Researcher: The target is a YozE SAM-like domain-containing protein.

Target sequence: MNFYNYMMKNHLNEKSPRGDLARDMKEDRDFPKNKTGKFKGWKRLIKNYLESQGACYDCMMTFEEAWKEYENCERKRLNLPLLKE

Starting nanobody, numbered sequentially: QVQLVESGGGVVQPGRSLRLSCAASGFTLSSYAMGWYRQAPGKQRELVASISSFSTSTNYADSVKGRFTISRDNSKNTMYLQMNSLKPEDTAVYYCAKAAHMYSPGEFDYWGQGTQVTVSS

The predicted pose of the binder on its target:
Amino acid sequence: MNFYNYMMKNHLNEKSPRGDLARDMKEDRDFPKNKTGKFKGWKRLIKNYLESQGACYDCMMTFEEAWKEYENCERKRLNLPLLKE
Amino acid sequence: QVQLVESGGGVVQPGRSLRLSCAASGFTLSSYAMGWYRQAPGKQRELVASISSFSTSTNYADSVKGRFTISRDNSKNTMYLQMNSLKPEDTAVYYCAKAAHMYSPGEFDYWGQGTQVTVSS
Repeated sequence: MNFYNYMMKNHLNEKSPRGDLARDMKEDRDFPKNKTGKFKGWKRLIKNYLESQGACYDCMMTFEEAWKEYENCERKRLNLPLLKE
Repeated sequence: QVQLVESGGGVVQPGRSLRLSCAASGFTLSSYAMGWYRQAPGKQRELVASISSFSTSTNYADSVKGRFTISRDNSKNTMYLQMNSLKPEDTAVYYCAKAAHMYSPGEFDYWGQGTQVTVSS
């Protein structure tokens, strides 16, 4: 499952900053949606996109927390070691 | 659904104060850059005050600096504009506005219906 679909499935209707991010992603025609490459490369692509749009520190923290949750879910499904912290 | 509802406008004498409120629903107010705009008859809408997402960083138009204060109460999902020392030149419809995206602070895409402020004797 890619990060976009993870956010749509798990957080789209959540009343929180994480839910706000999910809803903004859904309405953002240019948001990177398709999974490519490995976790690190894909995360960097999205991070660079958000920064290019002017994301503030707290938006980036919201993204970092959501990504960590997503990556650990995918690592568990793929039988890979989980991220520390 | 995103909704912004302004209130607190009215007719007041010069030198008096008003506090405008913007009740937000459908989103977490603190996640977005927010602003107050005003539009006088026959004039373009102008930014009066803004507050950044997740912080207390504020910005004001020179014409209101020192008289107006923007703030928000995240527990009530509400933004305020305290307007002191009102002048006839402050007469306008006041709008609260929300940035389009959490990560796009430069453009305000959502607007309330506005509240009329009239400063006259």

Modeller: Every structure here, and every verdict on binding, is computed rather than measured.

Researcher: What is the binding consequence of changing the binder's methionine 102 and serine 104 both to tryptophan?

Modeller: Decline, as predicted. Two bulky rings may crowd CDR3, but neither the start nor this variant docks reliably, so contacts cannot tell us. The start remains the parent, the design each step builds on.

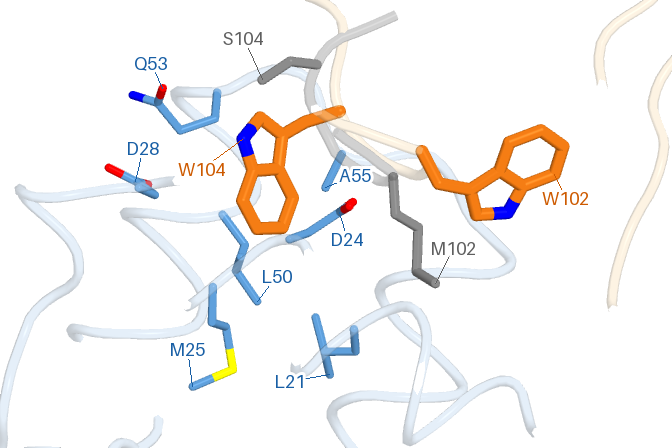
Methionine 102 and serine 104 to tryptophan, with old side chains gray, new ones orange, and target residues, including Asp24 and Gln53, blue. Throughout, dashed lines are the polar contacts of just the one model drawn; only those that persist from model to model count as bonds in the text.

Researcher: Evaluate methionine 102 to phenylalanine: better binder, worse, or equivalent?

Modeller: A worse binder, by prediction. The pose is still uncertain, though a rigid ring may fit less easily than flexible methionine.

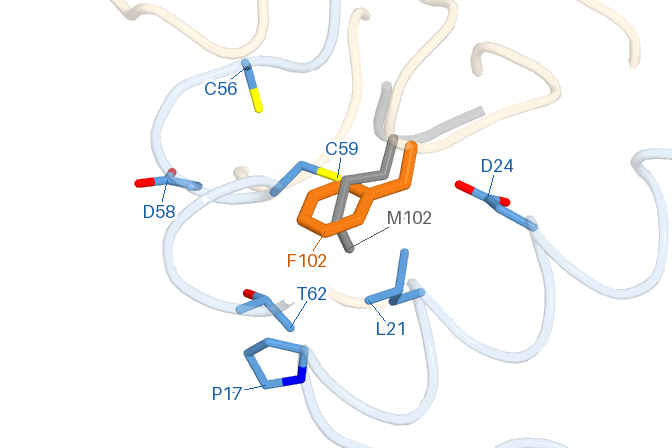
Methionine 102 to phenylalanine, with target Pro17, Leu21 and Cys59.

Researcher: Is binding enhanced by tyrosine 32 to asparagine with methionine 102 to tyrosine?

Modeller: No, predicted binding is diminished. CDR1 loses a ring and CDR3 gains one, with no dependable pose and no way to separate their effects.

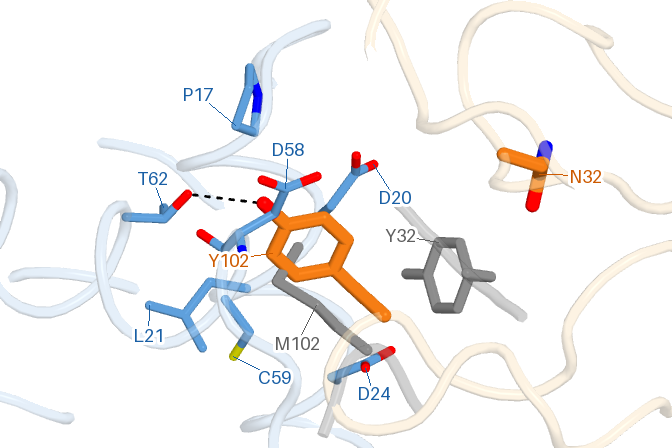
Tyrosine 32 to asparagine and methionine 102 to tyrosine, with target Asp20 and Asp24.

Researcher: Would I regret ordering methionine 102 to proline?

Modeller: Probably; modelled binding gets worse. Proline shortens the side chain and removes the backbone NH. Either could matter, but the placement is too uncertain to say.

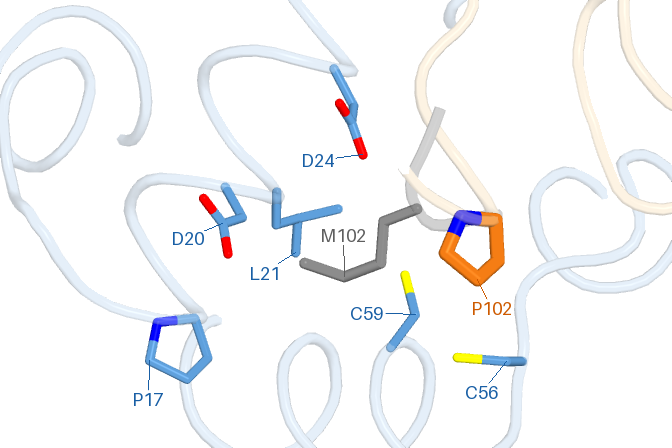
Methionine 102 to proline, with target Leu21 and Asp24.

Researcher: Is serine 31 to lysine worth pursuing?

Modeller: No, it is predicted to bind worse. A long, positive side chain at this CDR1 position leaves the docking unresolved, with no contacts to explain the loss.

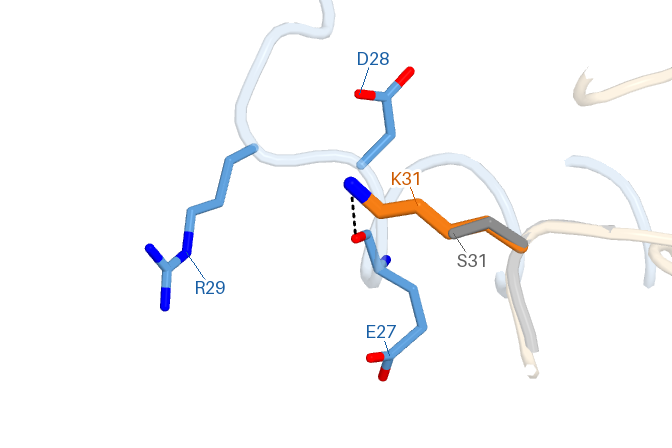
Serine 31 to lysine, with target Glu27, Asp28 and Arg29, the parent overlaid on the variant's pose.

Researcher: Predict the consequence of phenylalanine 54 to threonine for target engagement.

Modeller: Probably weaker engagement, computationally. CDR2 gives up a broad hydrophobic surface, a plausible cost, although neither pose is trustworthy.

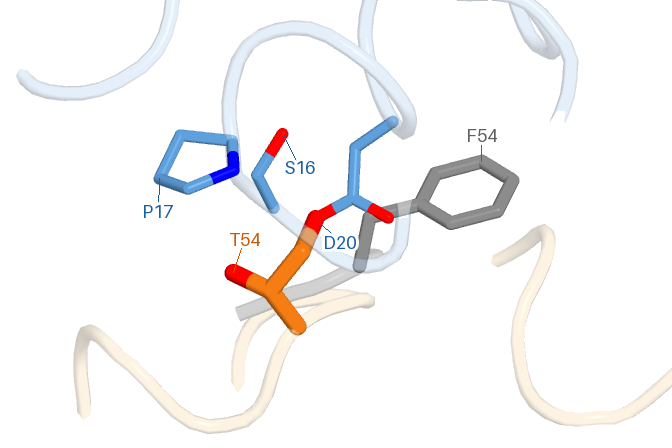
Phenylalanine 54 to threonine, with target Ser16, Pro17 and Asp20, the parent overlaid on the variant's pose.

Researcher: Describe the effect of serine 31 to valine.

Modeller: Improvement, as predicted. The binder now takes a well-defined pose, with Val31 against target Pro17 and Asp20. A compact hydrophobic side chain plausibly suits the proline ring better than a hydroxyl does. This becomes the parent.

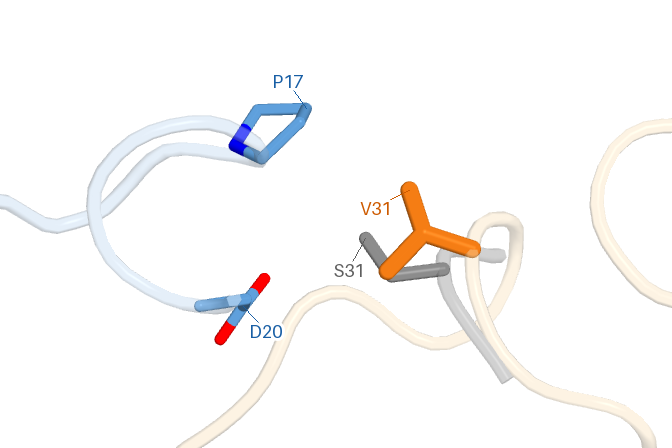
Serine 31 to valine, with target Pro17 and Asp20.

Researcher: Is serine 53 to glycine better, worse, or equivalent?

Modeller: A far worse binder, by prediction. Ser53 in CDR2 only grazes target Cys56, yet the variant has no reliable pose. So small a contact hardly explains that; glycine may loosen the loop.

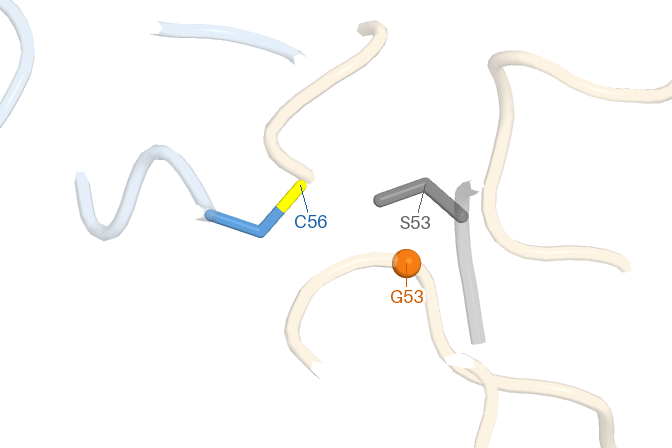
Serine 53 to glycine, overlaid on the parent's pose, with target Cys56.

Researcher: Does threonine 56 to glycine enhance binding?

Modeller: No, computed binding is diminished. The binder's Thr56 has no lasting target contact, but docking becomes uncertain without it. Any effect is presumably indirect, through the shape of CDR2.

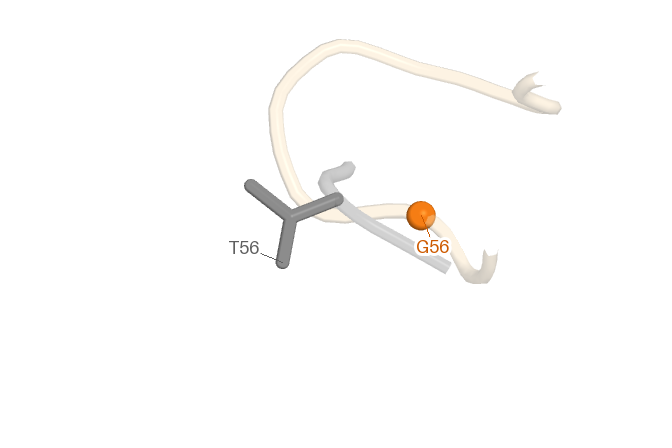
Threonine 56 to glycine, overlaid on the parent's pose, with no target residue nearby.

Researcher: Would I regret threonine 28 to arginine with tyrosine 103 to glycine?

Modeller: Probably; predicted binding gets far worse, and the pose is no longer dependable. In the parent, Thr28 of CDR1 hydrogen-bonds to target Asp20 through both backbone and side chain. Tyr103 of CDR3 nestles among target Leu21, Asp24, Asp28, Leu50, Gln53 and Ala55. Both side chains are replaced, so this step cannot divide the blame.

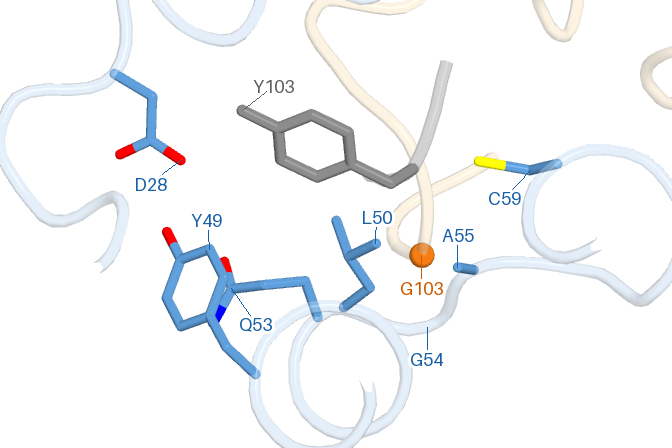
Tyrosine 103 to glycine, overlaid on the parent's pose, with target Asp28, Leu50 and Gln53.

Researcher: Is glutamate 107 to valine worth pursuing?

Modeller: Not for binding; the prediction is about the same. Neither residue at this CDR3 position steadily engages the target, and the parent keeps glutamate.

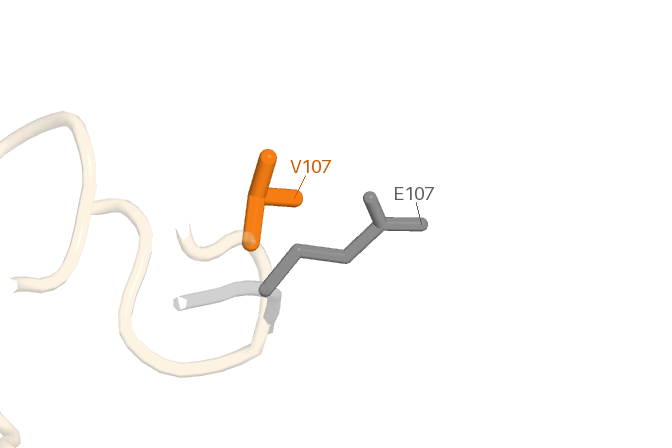
Glutamate 107 to valine, with no target residue nearby.

Researcher: Predict what tyrosine 103 to valine does to engagement.

Modeller: Far weaker engagement is expected, with no settled pose. Besides packing, Tyr103 hydrogen-bonds to target Asp28 and the backbone of target Asp24, while its own backbone pairs with that of target Ala55. Valine lacks both the reach and the hydroxyl, which probably explains the loss.

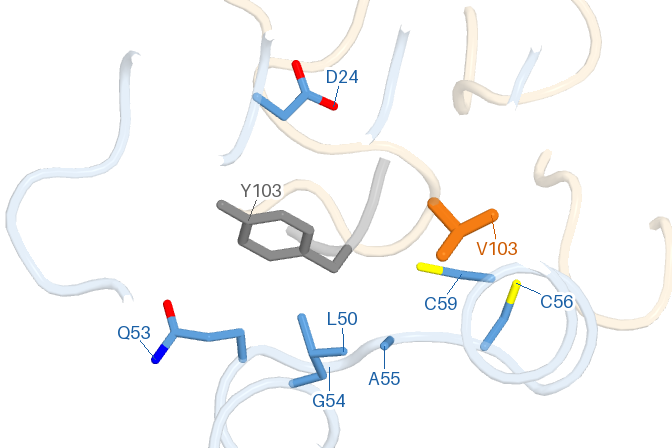
Tyrosine 103 to valine, overlaid on the parent's pose, with target Asp24, Leu50 and Ala55.

Researcher: A verdict on tyrosine 103 to arginine?

Modeller: Decline, by prediction. Arginine offers length and a charge complementary to the target's aspartates, yet the docking is doubtful. I infer that this site prefers a ring with a polar tip.

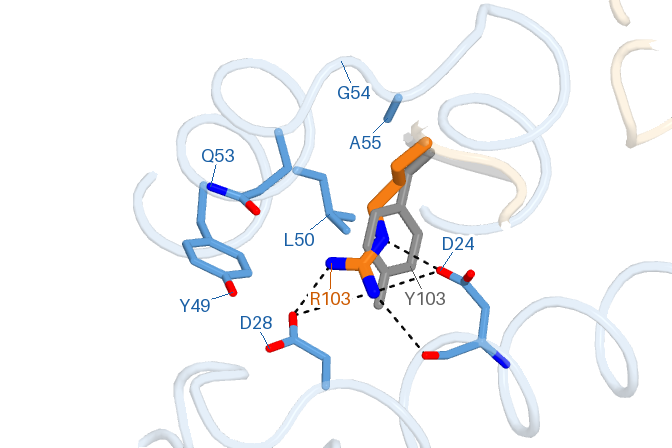
Tyrosine 103 to arginine, with target Asp24, Asp28 and Leu50.

Researcher: Evaluate aspartate 109 to alanine: better, worse, or equivalent?

Modeller: A far better binder in the prediction, and the new parent. Neither residue holds a target contact, so the interface offers no explanation. The substitution may favor a useful CDR3 shape. Net charge alone seems unlikely, since removing the binder's Glu107 charge makes little difference.

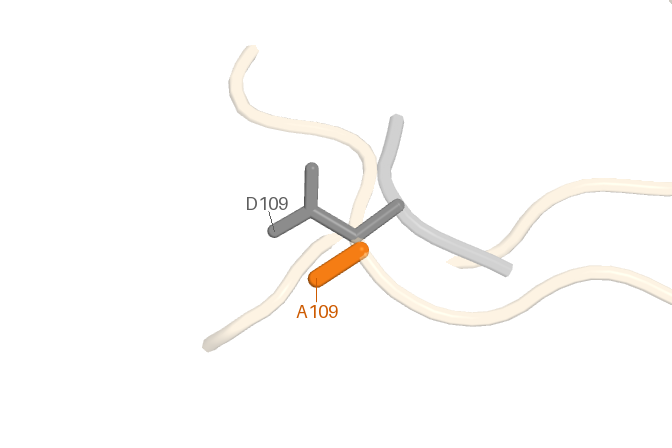
Aspartate 109 to alanine, with no target residue nearby.

Researcher: Is binding enhanced by returning valine 31 to serine?

Modeller: No, modelled binding is diminished. Serine still touches target Asp20 and adds a hydrogen bond to it, but lets go of target Pro17. Although the binder's Met102 picks up contact with that proline, valine's packing appears to be worth more.

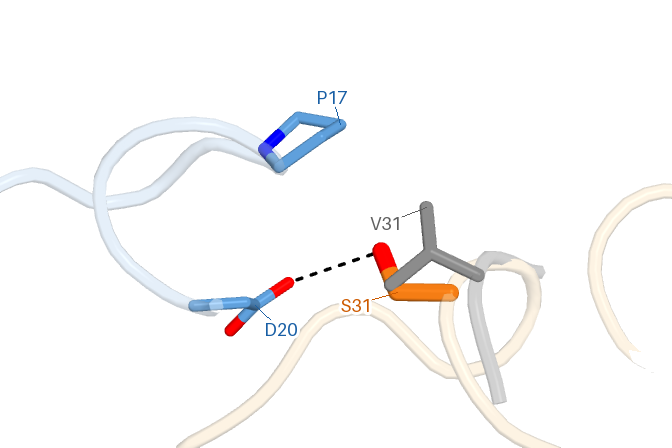
Valine 31 to serine, with target Pro17 and Asp20.

Researcher: Would I regret ordering serine 53 to proline with threonine 56 to glycine?

Modeller: No, predicted binding improves, and both substitutions enter the parent. Pro53 just brushes target Cys56, as serine does, and binder position 56 still has no stable contact. Elsewhere, the binder's Met102 gains packing against target Pro17 and Thr62. Rigid proline and permissive glycine may reshape CDR2 together. That glycine alone is unfavorable in an earlier parent, so context seems to matter, but proline is never isolated.

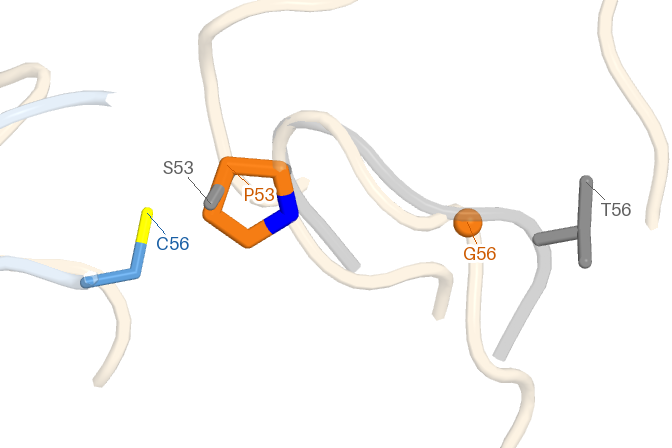
Serine 53 to proline and threonine 56 to glycine, with target Cys56.

Researcher: Is glycine 26 to arginine with serine 104 to glycine worth pursuing?

Modeller: No, it is predicted to bind far worse, without a clear pose. In the parent, Gly26 of CDR1 skims target Asp20 and Arg23, and Ser104 of CDR3 skims target Gln53. These light contacts explain little; altered backbone freedom in either loop could be responsible.

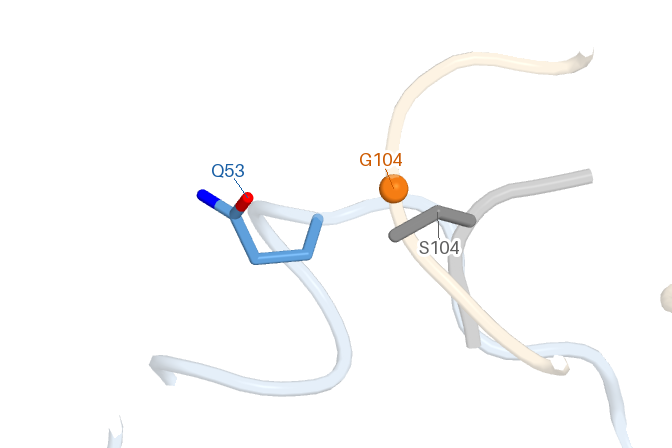
Serine 104 to glycine, with target Gln53.

Researcher: Predict the consequence of valine 31 to threonine with histidine 101 to arginine.

Modeller: Probably weaker engagement, as modelled. Thr31 keeps target Pro17 and trades packing against target Asp20 for a hydrogen bond. Arg101 in CDR3 lies against target Asp24 and Asp28, like histidine, and adds a salt bridge to the latter. However, binder Phe54, Met102 and Tyr103 lose contact with target Cys59, Thr62 and Phe31, respectively. The polar gains seem not to repay the lost packing, though neither substitution can be singled out.

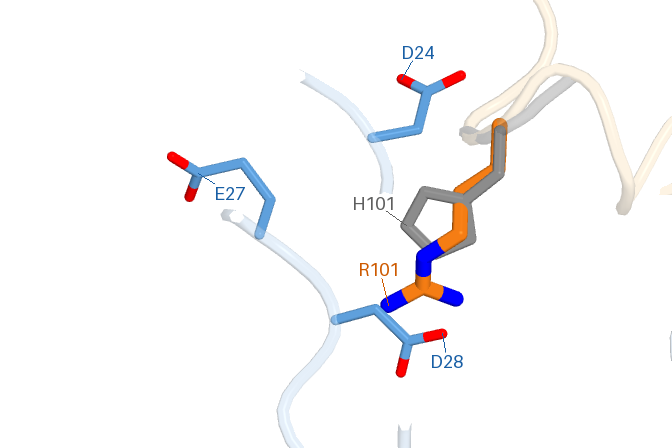
Histidine 101 to arginine, with target Asp24, Glu27 and Asp28.

Researcher: A verdict on valine 31 to threonine with proline 53 to methionine?

Modeller: Decline, and a large one by prediction. The parent has Val31 against target Pro17 and Asp20, and Pro53 lightly meeting target Cys56; the variant cannot be placed with confidence. Added polarity in CDR1, lost rigidity in CDR2, or both may contribute.

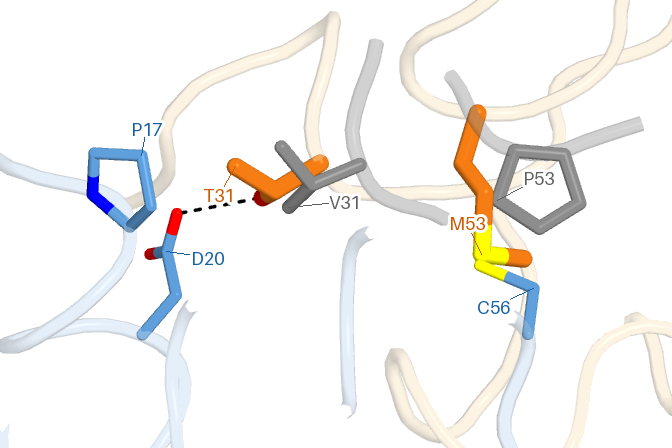
Valine 31 to threonine and proline 53 to methionine, with target Pro17, Asp20 and Cys56.

Researcher: Which design is best overall?

Modeller: The one carrying serine 31 to valine, serine 53 to proline, threonine 56 to glycine and aspartate 109 to alanine. It has a confidently modelled interface and is predicted to bind far better than the start.

Its sequence: QVQLVESGGGVVQPGRSLRLSCAASGFTLSVYAMGWYRQAPGKQRELVASISPFSGSTNYADSVKGRFTISRDNSKNTMYLQMNSLKPEDTAVYYCAKAAHMYSPGEFAYWGQGTQVTVSS

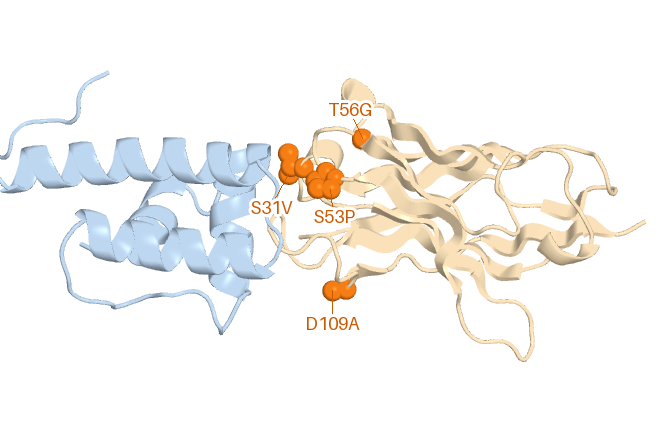
The final complex, with the target pale blue, the binder pale orange, and side chains that differ from the start as orange spheres.

Researcher: What does this target want from a binder?

Modeller: The predictions favor hydrophobic packing combined with hydrogen bonds to the target's helical Asp20, Asp24 and neighboring loop Asp28. In CDR3, Tyr103 supplies both, with its ring and hydroxyl. Flexible Met102 spans target Pro17, Asp20, Leu21, Cys59 and Thr62, and its backbone bonds to target Asp24. Binder His101 rests against target Asp24 and Asp28, and binder Pro105 against target Gly54.

In CDR1, they favor a small hydrogen-bond donor, Thr28, for target Asp20; compact, nonpolar Val31 for target Pro17; and Tyr32, which bonds to target Asp24. In CDR2, aromatic Phe54 covers target Cys56, Asp58 and Cys59. The binder's Ala109 and its Pro53 and Gly56 pair are also favored, perhaps for loop shape.

The predictions argue against rings at binder position 102, replacing Tyr103 or Phe54, serine or lysine at 31, and a lone glycine substitution at 53 or 56. They also disfavor gaining a hydrogen bond or salt bridge at the expense of existing packing.